User: How does an antibody grip a surface that mixes exposed hydrophobic side chains with several arginines and a few glutamates? The target is a DUF6193 family natural product biosynthesis protein from an unclassified Streptomyces.

Target: MAVVAPFLRIWELAEARERGETEAVAVRWRRLREAAARMPDTALHDLVEAAFRQERLRALSPGRSTCRLTFSRRAAPPVRDDLPGAMPVGNGRYRVRFADGRLQELDGAAQAVAVILAALPGDAVPRT

Starting Fv: VH: QVQLQQSGPGLVKPSGTLSLTCAVSGASISSGYGWSWVRQSPGRGLEWIGGIKSTGITVYSPSLKSRVTMSVDQPKNQFSLHLTSVTAADTAVYYCARNTYDLLYWGQGTLVTVSS VL: DIQLTQSPSSLSVSVGDRVTITCRASQAIGNELAWYQQKPGKAPKLLLYAARNLESGVPSRFSGSGSGTDFTLTISSLQPEDFATYYCQHSDEQIFFGGGTKVEIK

Computed backbone of the complex, before any changes:
């Protein structure tokens, strides 16, 4: 049978950045969605997929800080923690962390994503 | 089968530049592989330094990137490491390696000692 | 940055023993983990990739398991040539290694 290709790819992001920020962001989304889909608990996967369905969030570079889904304006370091994000907290509930450190718990991934969208600053779209 | 042969001085003075070269045989350096340097010091284990592709794309370890440069010499089928401002803490066995994706296929290693 | 913590740091074992080595990642990494074997005076050699896939030419007594943060390397019946130090690796924008597990003769 065919050998499964490894997912260990330091070069993929560097090569995507050479082609542009949009491609680097796309690589980070694909890697995060793949990683979340492999987890036994579906809570983070549900959150990531709900966020991916939103055009404004899809345009941002996603990340993960511990269990929290995070967003940044650029795919490359340094990564700033100045945009809202969220994490699962069990039983289908999610905690949104705002840029100022406030916390809000919500029922369901779609609701958490709606709150993140509403809290995005007007300048959160990546520059070309 | 790809083979890696390292060369370079085994002794470097403090504040100097550590320079190593890795000659590649059995494949072209422009075959799409990545080319990495990794070091191993007593008690600290393995530390990836960085890598380069023949296109010139580099990825450096953040802890070392201010002191590291890498280059490819396509006509000689070689890639090189330069580490500046060395101290005794840079004494280690230095390996070159071929990346297939992020997996490493290692050369034999070269001990480099930083000493007066 | 991701930290990989291997345990134990060393083992004293006998030929024929079943050996289990653990690697723990500071964040979930899916199955994106590789294992290397290093014998004294030699370069590391790839054993497993993507947590459980054996590299070509690696004996079937080696196996890997795990997903997320907790990974194991198992040698089902240790052979004399398996006394070595074992390292785990994860990669993202850089390459991270564990601190190693030395398997030595009892």
């Amino acid at each position: 049978m065919a050998v499964v290709a490894p997912f260990l790819r330091i070069w993929e992001l560097a090569e995507a950045r050479e082609r542009g920020e949009t491609e680097a962001v796309a690589v980070r989304w694909r890697r995060l969605r793949e990683a979340a889909a492999r987890m036994p608990d579906t809570a983070l996967h549900d959150l990531v997929e709900a966020a991916f369905r939103q055009e404004r969030l899809r345009a941002l570079s996603p990340g993960r800080s511990t269990c929290r889904l995070t967003f940044s304006r650029r795919a490359a370091p340094p990564v700033r923690d100045d945009l809202p994000g969220a994490m699962p907290v069990g039983n289908g509930r999610y905690r949104v962390r705002f840029a100022d450190g406030r916390l809000q718990e919500l029922d369901g991934a779609a609701q958490a994503v709606a709150v993140i969208l509403a809290a995005l600053p007007g300048d959160a779209v990546p520059r070309t | 089968q790809v083979q890696l042969q390292q060369s370079g001085p085994g002794l470097v003075k403090p504040s100097g530049t550590l320079s190593l070269t890795c000659a590649v045989s059995g494949a072209s350096i422009s075959s799409g592989y990545g080319w990495s340097w990794v070091r191993q010091s007593p008690g600290r284990g393995l530390e990836w330094i960085g890598g380069i592709k023949s296109t010139g794309i580099t990825v450096y370890s953040p802890s070392l990137k201010s002191r590291v440069t890498m280059s490819v010499d396509q006509p000689k089928n070689q890639f090189s490491l330069h580490l500046t401002s060395v101290t005794a803490a840079d004494t280690a066995v230095y390996y070159c390696a071929r990346n297939t994706y992020d997996l490493l296929y290692w050369g034999q290693g070269t001990l480099v000692t930083v000493s007066s | 940055d991701i930290q990989l913590t291997q345990s134990p740091s060393s083992l004293s074992v006998s030929v024929g023993d079943r050996v289990t080595i653990t690697c723990r990642a500071s964040q979930a990494i899916g199955n994106e983990l590789a294992w290397y074997q290093q014998k004294p005076g030699k370069a590391p050699k790839l054993l497993l990739y993507a947590a459980r896939n054996l590299e070509s030419g690696v004996p079937s007594r080696f196996s890997g398991s795990g997903s997320g943060t907790d990974f194991t390397l198992t040698i089902s019946s240790l052979q004399p040539e398996d006394f070595a130090t074992y390292y785990c690796q994860h990669s993202d924008e850089q390459i991270f290694f564990g601190g190693g597990t030395k398997v030595e003769i009892k």

Expert: It must cover nonpolar surface without leaving buried charges unpaired. All structures and binding changes here are computed, not measured. Binder residues carry HC (heavy chain) or LC (light chain) and are numbered sequentially along each chain; unprefixed residues are the target's.

User: The first step combines HC S36Y, HC N99R and LC Q94L. HC S36 has no stable contact, HC N99 grazes W11 and LC Q94 grazes I10. Quick check on the prediction: gain, loss or wash?

Expert: A predicted loss, so the starting design remains the current lead. No reliable pose emerges. The larger side chains may crowd the interface, but no single substitution can be blamed.

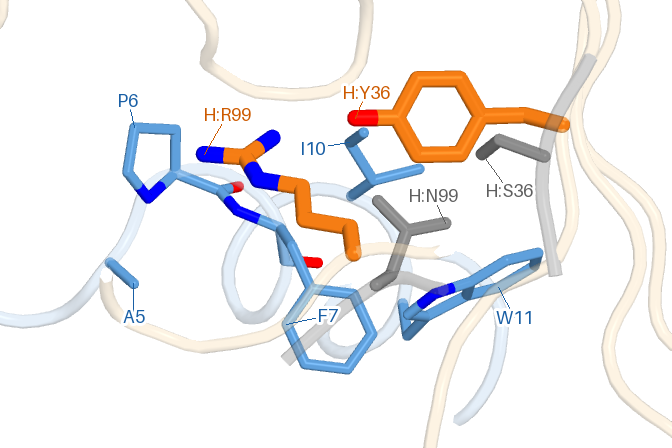
HC N99R and HC S36Y near F7, I10 and W11, with old side chains gray, new ones orange and target residues blue. Only one of the repeated predictions is pictured each time, with dashes for its possible hydrogen bonds; the text follows the consensus of the predictions, so the two can differ.

User: HC T100, in CDR-H3, has no lasting contact. Would the predictions prefer HC T100G over the current lead?

Expert: Yes, it is predicted to bind better and is carried forward. The glycine brushes F7 and L8, and the pose shifts. HC I57 gains W11, and LC N31 and LC S67 reach R38, while HC D102 loses contacts with L8 and R9, and LC E32 its R38 salt bridge. Glycine's smallness or flexibility may let the loop settle differently.

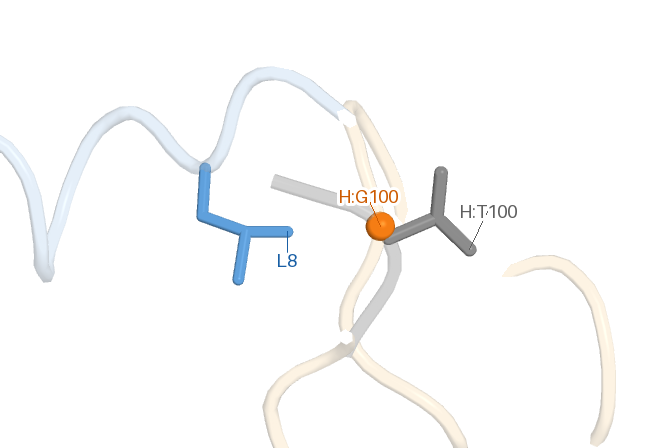
HC T100G beside L8.

User: HC S31 skims P6, HC G100 skims F7 and L8, and LC I29 skims A35. With HC S31D, HC G100S and LC I29Y, would you expect a stronger or weaker binder?

Expert: Weaker, by prediction. The aspartate has no steady partner and the serine still only skims. The tyrosine packs against A35, but neighboring CDR-L1 residues lose M39, R38 and a salt bridge to R9, suggesting that its bulk displaces the loop.

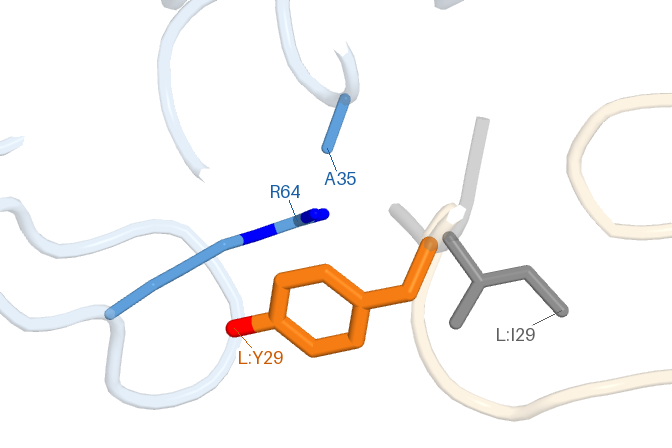
LC I29Y with A35 and R64.

User: HC G32 brushes P6 and L8, HC I57 rests on W11, and LC D92 salt-bridges R31. Do HC G32F, HC I57P and LC D92E bring stronger predicted binding?

Expert: No, modelled binding is about level, and the current lead stays. Phenylalanine meets F7, proline covers A14, E15 and E18, and glutamate trades R31 for an R64 salt bridge and a backbone hydrogen bond with I10. Gains and costs may cancel.

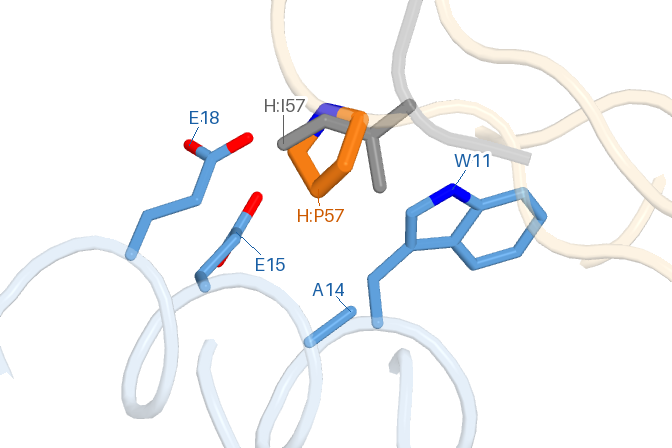
HC I57P with W11, A14, E15 and E18.

User: HC I52 lightly touches W11, as LC G30 does A35 and R38. HC I52V with LC G30E: gain, loss or wash?

Expert: A computed loss. Valine stays marginal and glutamate lies against R38, but LC N31 loses R38, LC A28 loses M39 and HC N99 loses its W11 packing. An acid beside arginine looks attractive, yet here it may displace existing contacts.

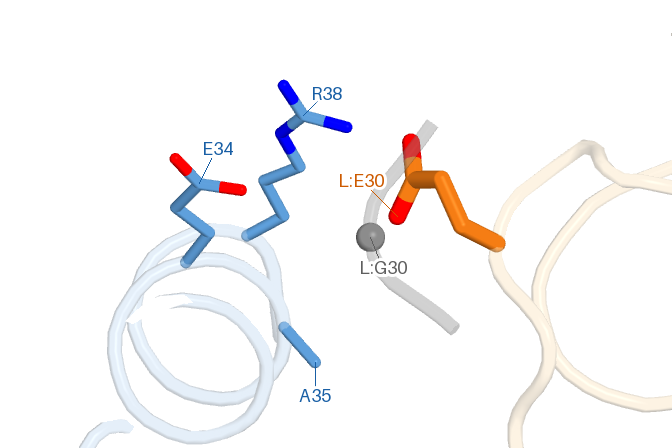
LC G30E with E34, A35 and R38.

User: HC Y33 packs against P6 and HC I57 against W11, which HC T58 grazes. Would a variant with HC Y33R, HC I57P and HC T58L be preferred?

Expert: No, the current lead is predicted to bind better. Arginine meets F7, proline again covers A14, E15 and E18, and leucine finds no steady partner. LC D92 loses its backbone hydrogen bond to R31, though the contacts don't clearly explain the drop.

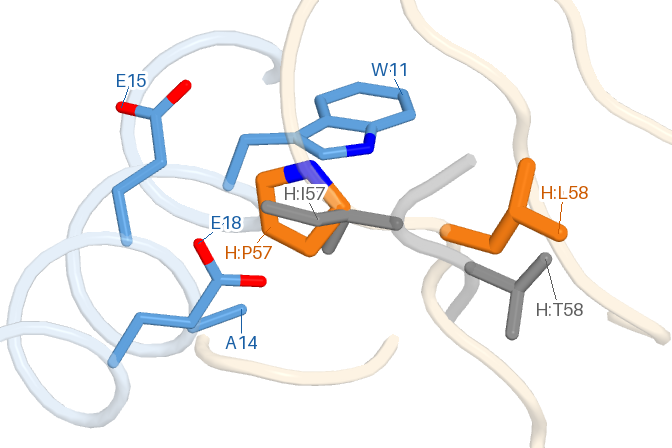
HC I57P and HC T58L near W11, A14, E15 and E18.

User: HC G32 skims P6 and L8, while LC D92, in CDR-L3, holds R31 by a salt bridge and a backbone hydrogen bond. Would HC G32N with LC D92Y be stronger or weaker?

Expert: Stronger in the prediction, and both are kept. Asparagine only brushes L8. Tyrosine packs against R31 and A35 and hydrogen-bonds to the backbone of R31 and L32, while LC E32 picks up a salt bridge to R31. LC E93 loses L13 and R17. Covering the helix with R31 still paired plausibly helps, though neither substitution is isolated here.

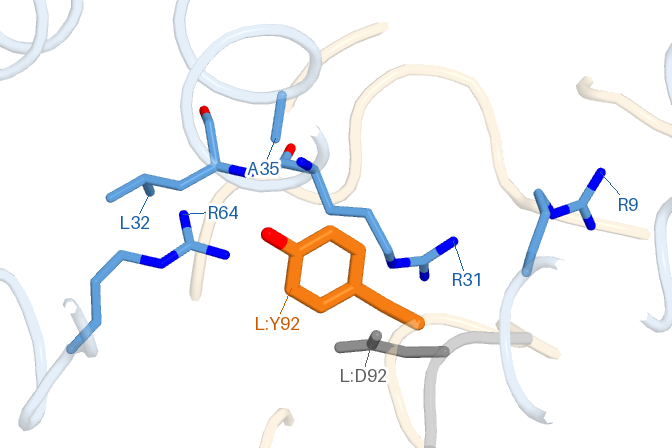
LC D92Y with R9, R31, L32, A35 and R64.

User: HC G51, in CDR-H2, scarcely reaches W11. Does HC G51S strengthen binding?

Expert: No, predicted binding weakens. Serine presses against W11, and HC Y101 loses its packing on R9. There may be too little room for even a small polar side chain.

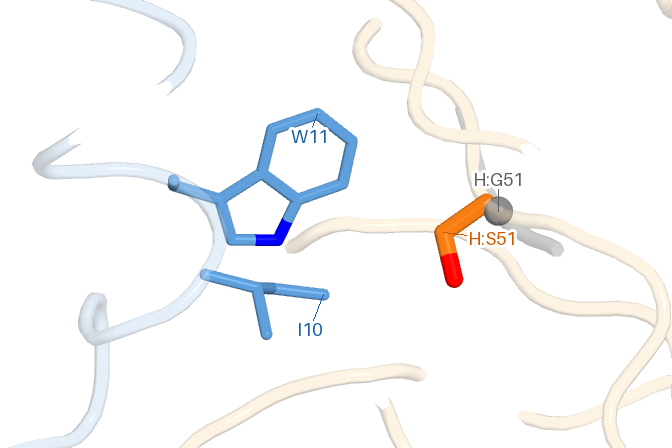
HC G51S beside I10 and W11.

User: HC Y33 now rests on F7, LC Q27 packs against and hydrogen-bonds to R64, and LC N31 lies against R38. Quick check on HC Y33E, LC Q27S and LC N31Q: gain, loss or wash?

Expert: A predicted gain, and all three join the current lead. Glutamate has no stable contact, serine keeps both R64 interactions, and glutamine adds a hydrogen bond to R38, perhaps through its longer reach. The HC Y101 backbone bonds to R9, and LC E93 regains L13. The credit can't be divided.

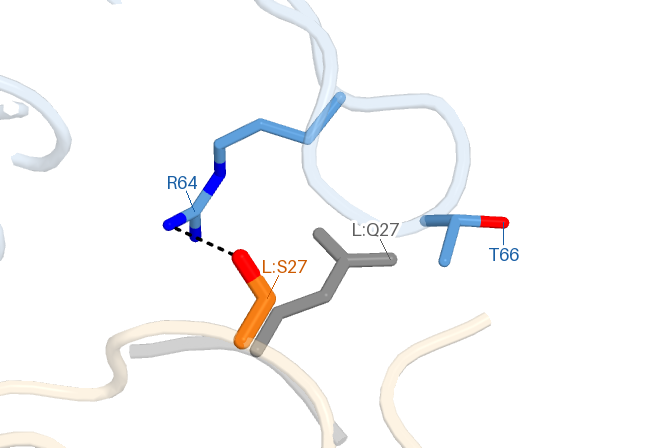
LC Q27S with R64 and T66.

User: LC Y92 covers R31, A35 and R64 and bonds to the backbone of R31 and L32. Would LC Y92N be preferred?

Expert: No, the current lead is predicted to bind far better. Asparagine makes only a backbone-to-backbone hydrogen bond with I10. The pose shifts, and CDR-H3 loses polar contacts with W11 and R9. This lone substitution suggests that the tyrosine helps seat both chains.

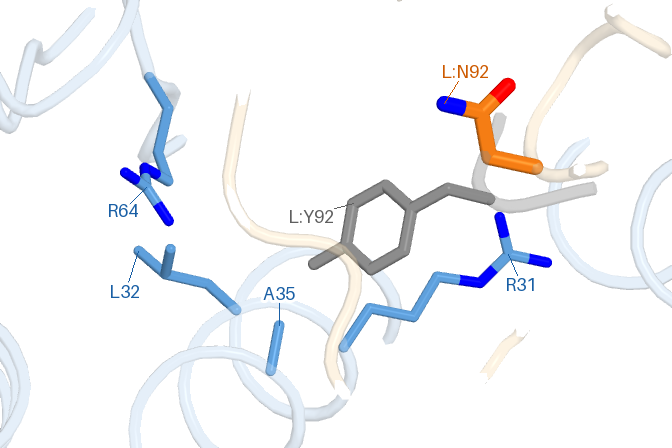
LC Y92N with R31, L32, A35 and R64.

User: HC G100 now grazes R9, and LC Y92 sits against R31, A35 and R64. Would you call HC G100L with LC Y92D stronger or weaker?

Expert: Far weaker as modelled, with no dependable pose. Losing the ring probably hurts again, and leucine may also crowd CDR-H3.

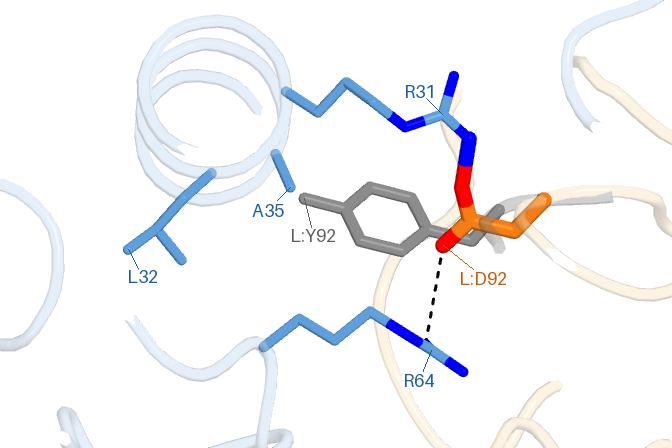
LC Y92D with R31, L32, A35 and R64.

User: HC K53, in CDR-H2, lies along W11 and salt-bridges E15. Does HC K53M bring stronger binding?

Expert: No, computed binding weakens sharply, and the pose is uncertain. Methionine offers a similarly long chain but no charge, so the salt bridge likely matters.

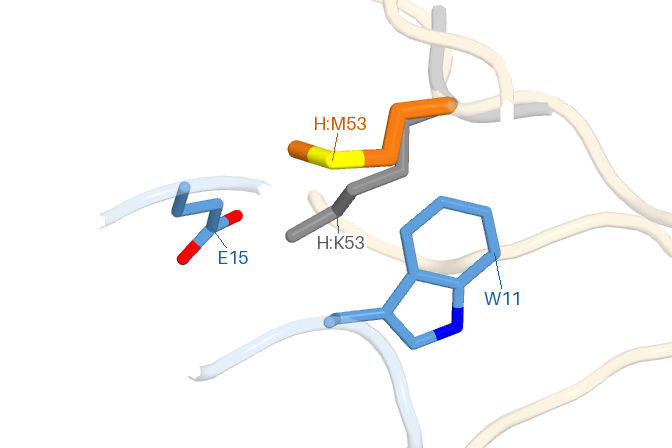
HC K53M laid onto the earlier design's pose, with W11 and E15.

User: HC Y101 packs against V4 and bonds through its backbone to R9. LC I29 brushes A35, and LC G30 brushes A35 and R38. HC Y101F, LC I29M and LC G30V: gain, loss or wash?

Expert: A large predicted loss, with no trustworthy pose to explain it. The missing hydroxyl or a crowded CDR-L1 could be responsible.

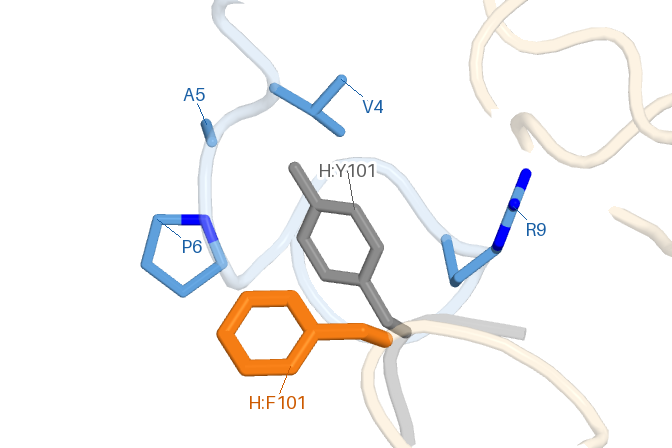
HC Y101F laid onto the earlier design's pose, with V4, A5, P6 and R9.

User: LC S27, in CDR-L1, packs against and hydrogen-bonds to R64. Would LC S27E be preferred over the current lead?

Expert: Yes, it is expected to bind better and is kept. Glutamate still lies against R64 but now hydrogen-bonds to the backbone of T66 and C67, while HC Y101 loses its bond to R9. The carboxylate probably suits that loop's backbone NH groups, which serine may be too short to reach.

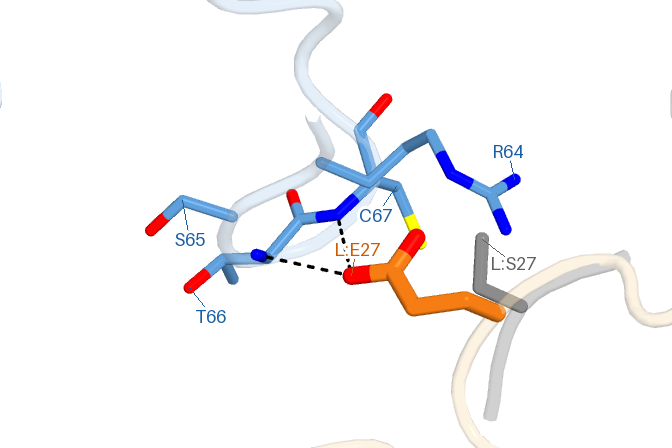
LC S27E with R64, S65, T66 and C67.

User: Which design comes out best overall?

Expert: This last one, predicted to bind far better than the start, with a confidently modelled interface. It carries HC G32N, HC Y33E, HC T100G, LC Q27E, LC N31Q and LC D92Y.

Final Fv: VH: QVQLQQSGPGLVKPSGTLSLTCAVSGASISSNEGWSWVRQSPGRGLEWIGGIKSTGITVYSPSLKSRVTMSVDQPKNQFSLHLTSVTAADTAVYYCARNGYDLLYWGQGTLVTVSS VL: DIQLTQSPSSLSVSVGDRVTITCRASEAIGQELAWYQQKPGKAPKLLLYAARNLESGVPSRFSGSGSGTDFTLTISSLQPEDFATYYCQHSYEQIFFGGGTKVEIK

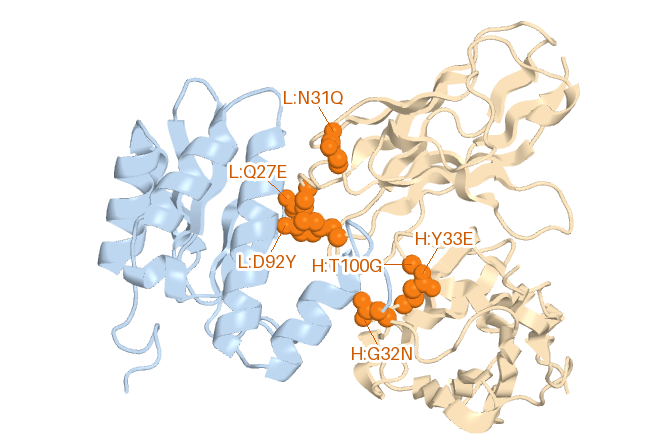
The final complex, with the target pale blue, the binder pale orange and side chains that differ from the start as orange spheres.

User: So what does this target want from a binder?

Expert: The predictions favor nonpolar cover for I10, from HC W48 and LC I95, and for W11, from HC I57 and HC V59. Alongside, HC N99 hydrogen-bonds to W11 and the positive HC K53 pairs with E15. On the arginine-rich side they favor the aromatic LC Y92 against R31, acids at LC E32 and LC E93 for R9, R31 and R28, an amide at LC Q31 for R38, and LC E27 reaching the backbone of T66 and C67.

They disfavor removing the ring of LC Y92 or the charge of HC K53, and adding a side chain at HC G51. Changing HC G100, LC I29 or LC G30 also looks risky, though that evidence comes only from combined substitutions.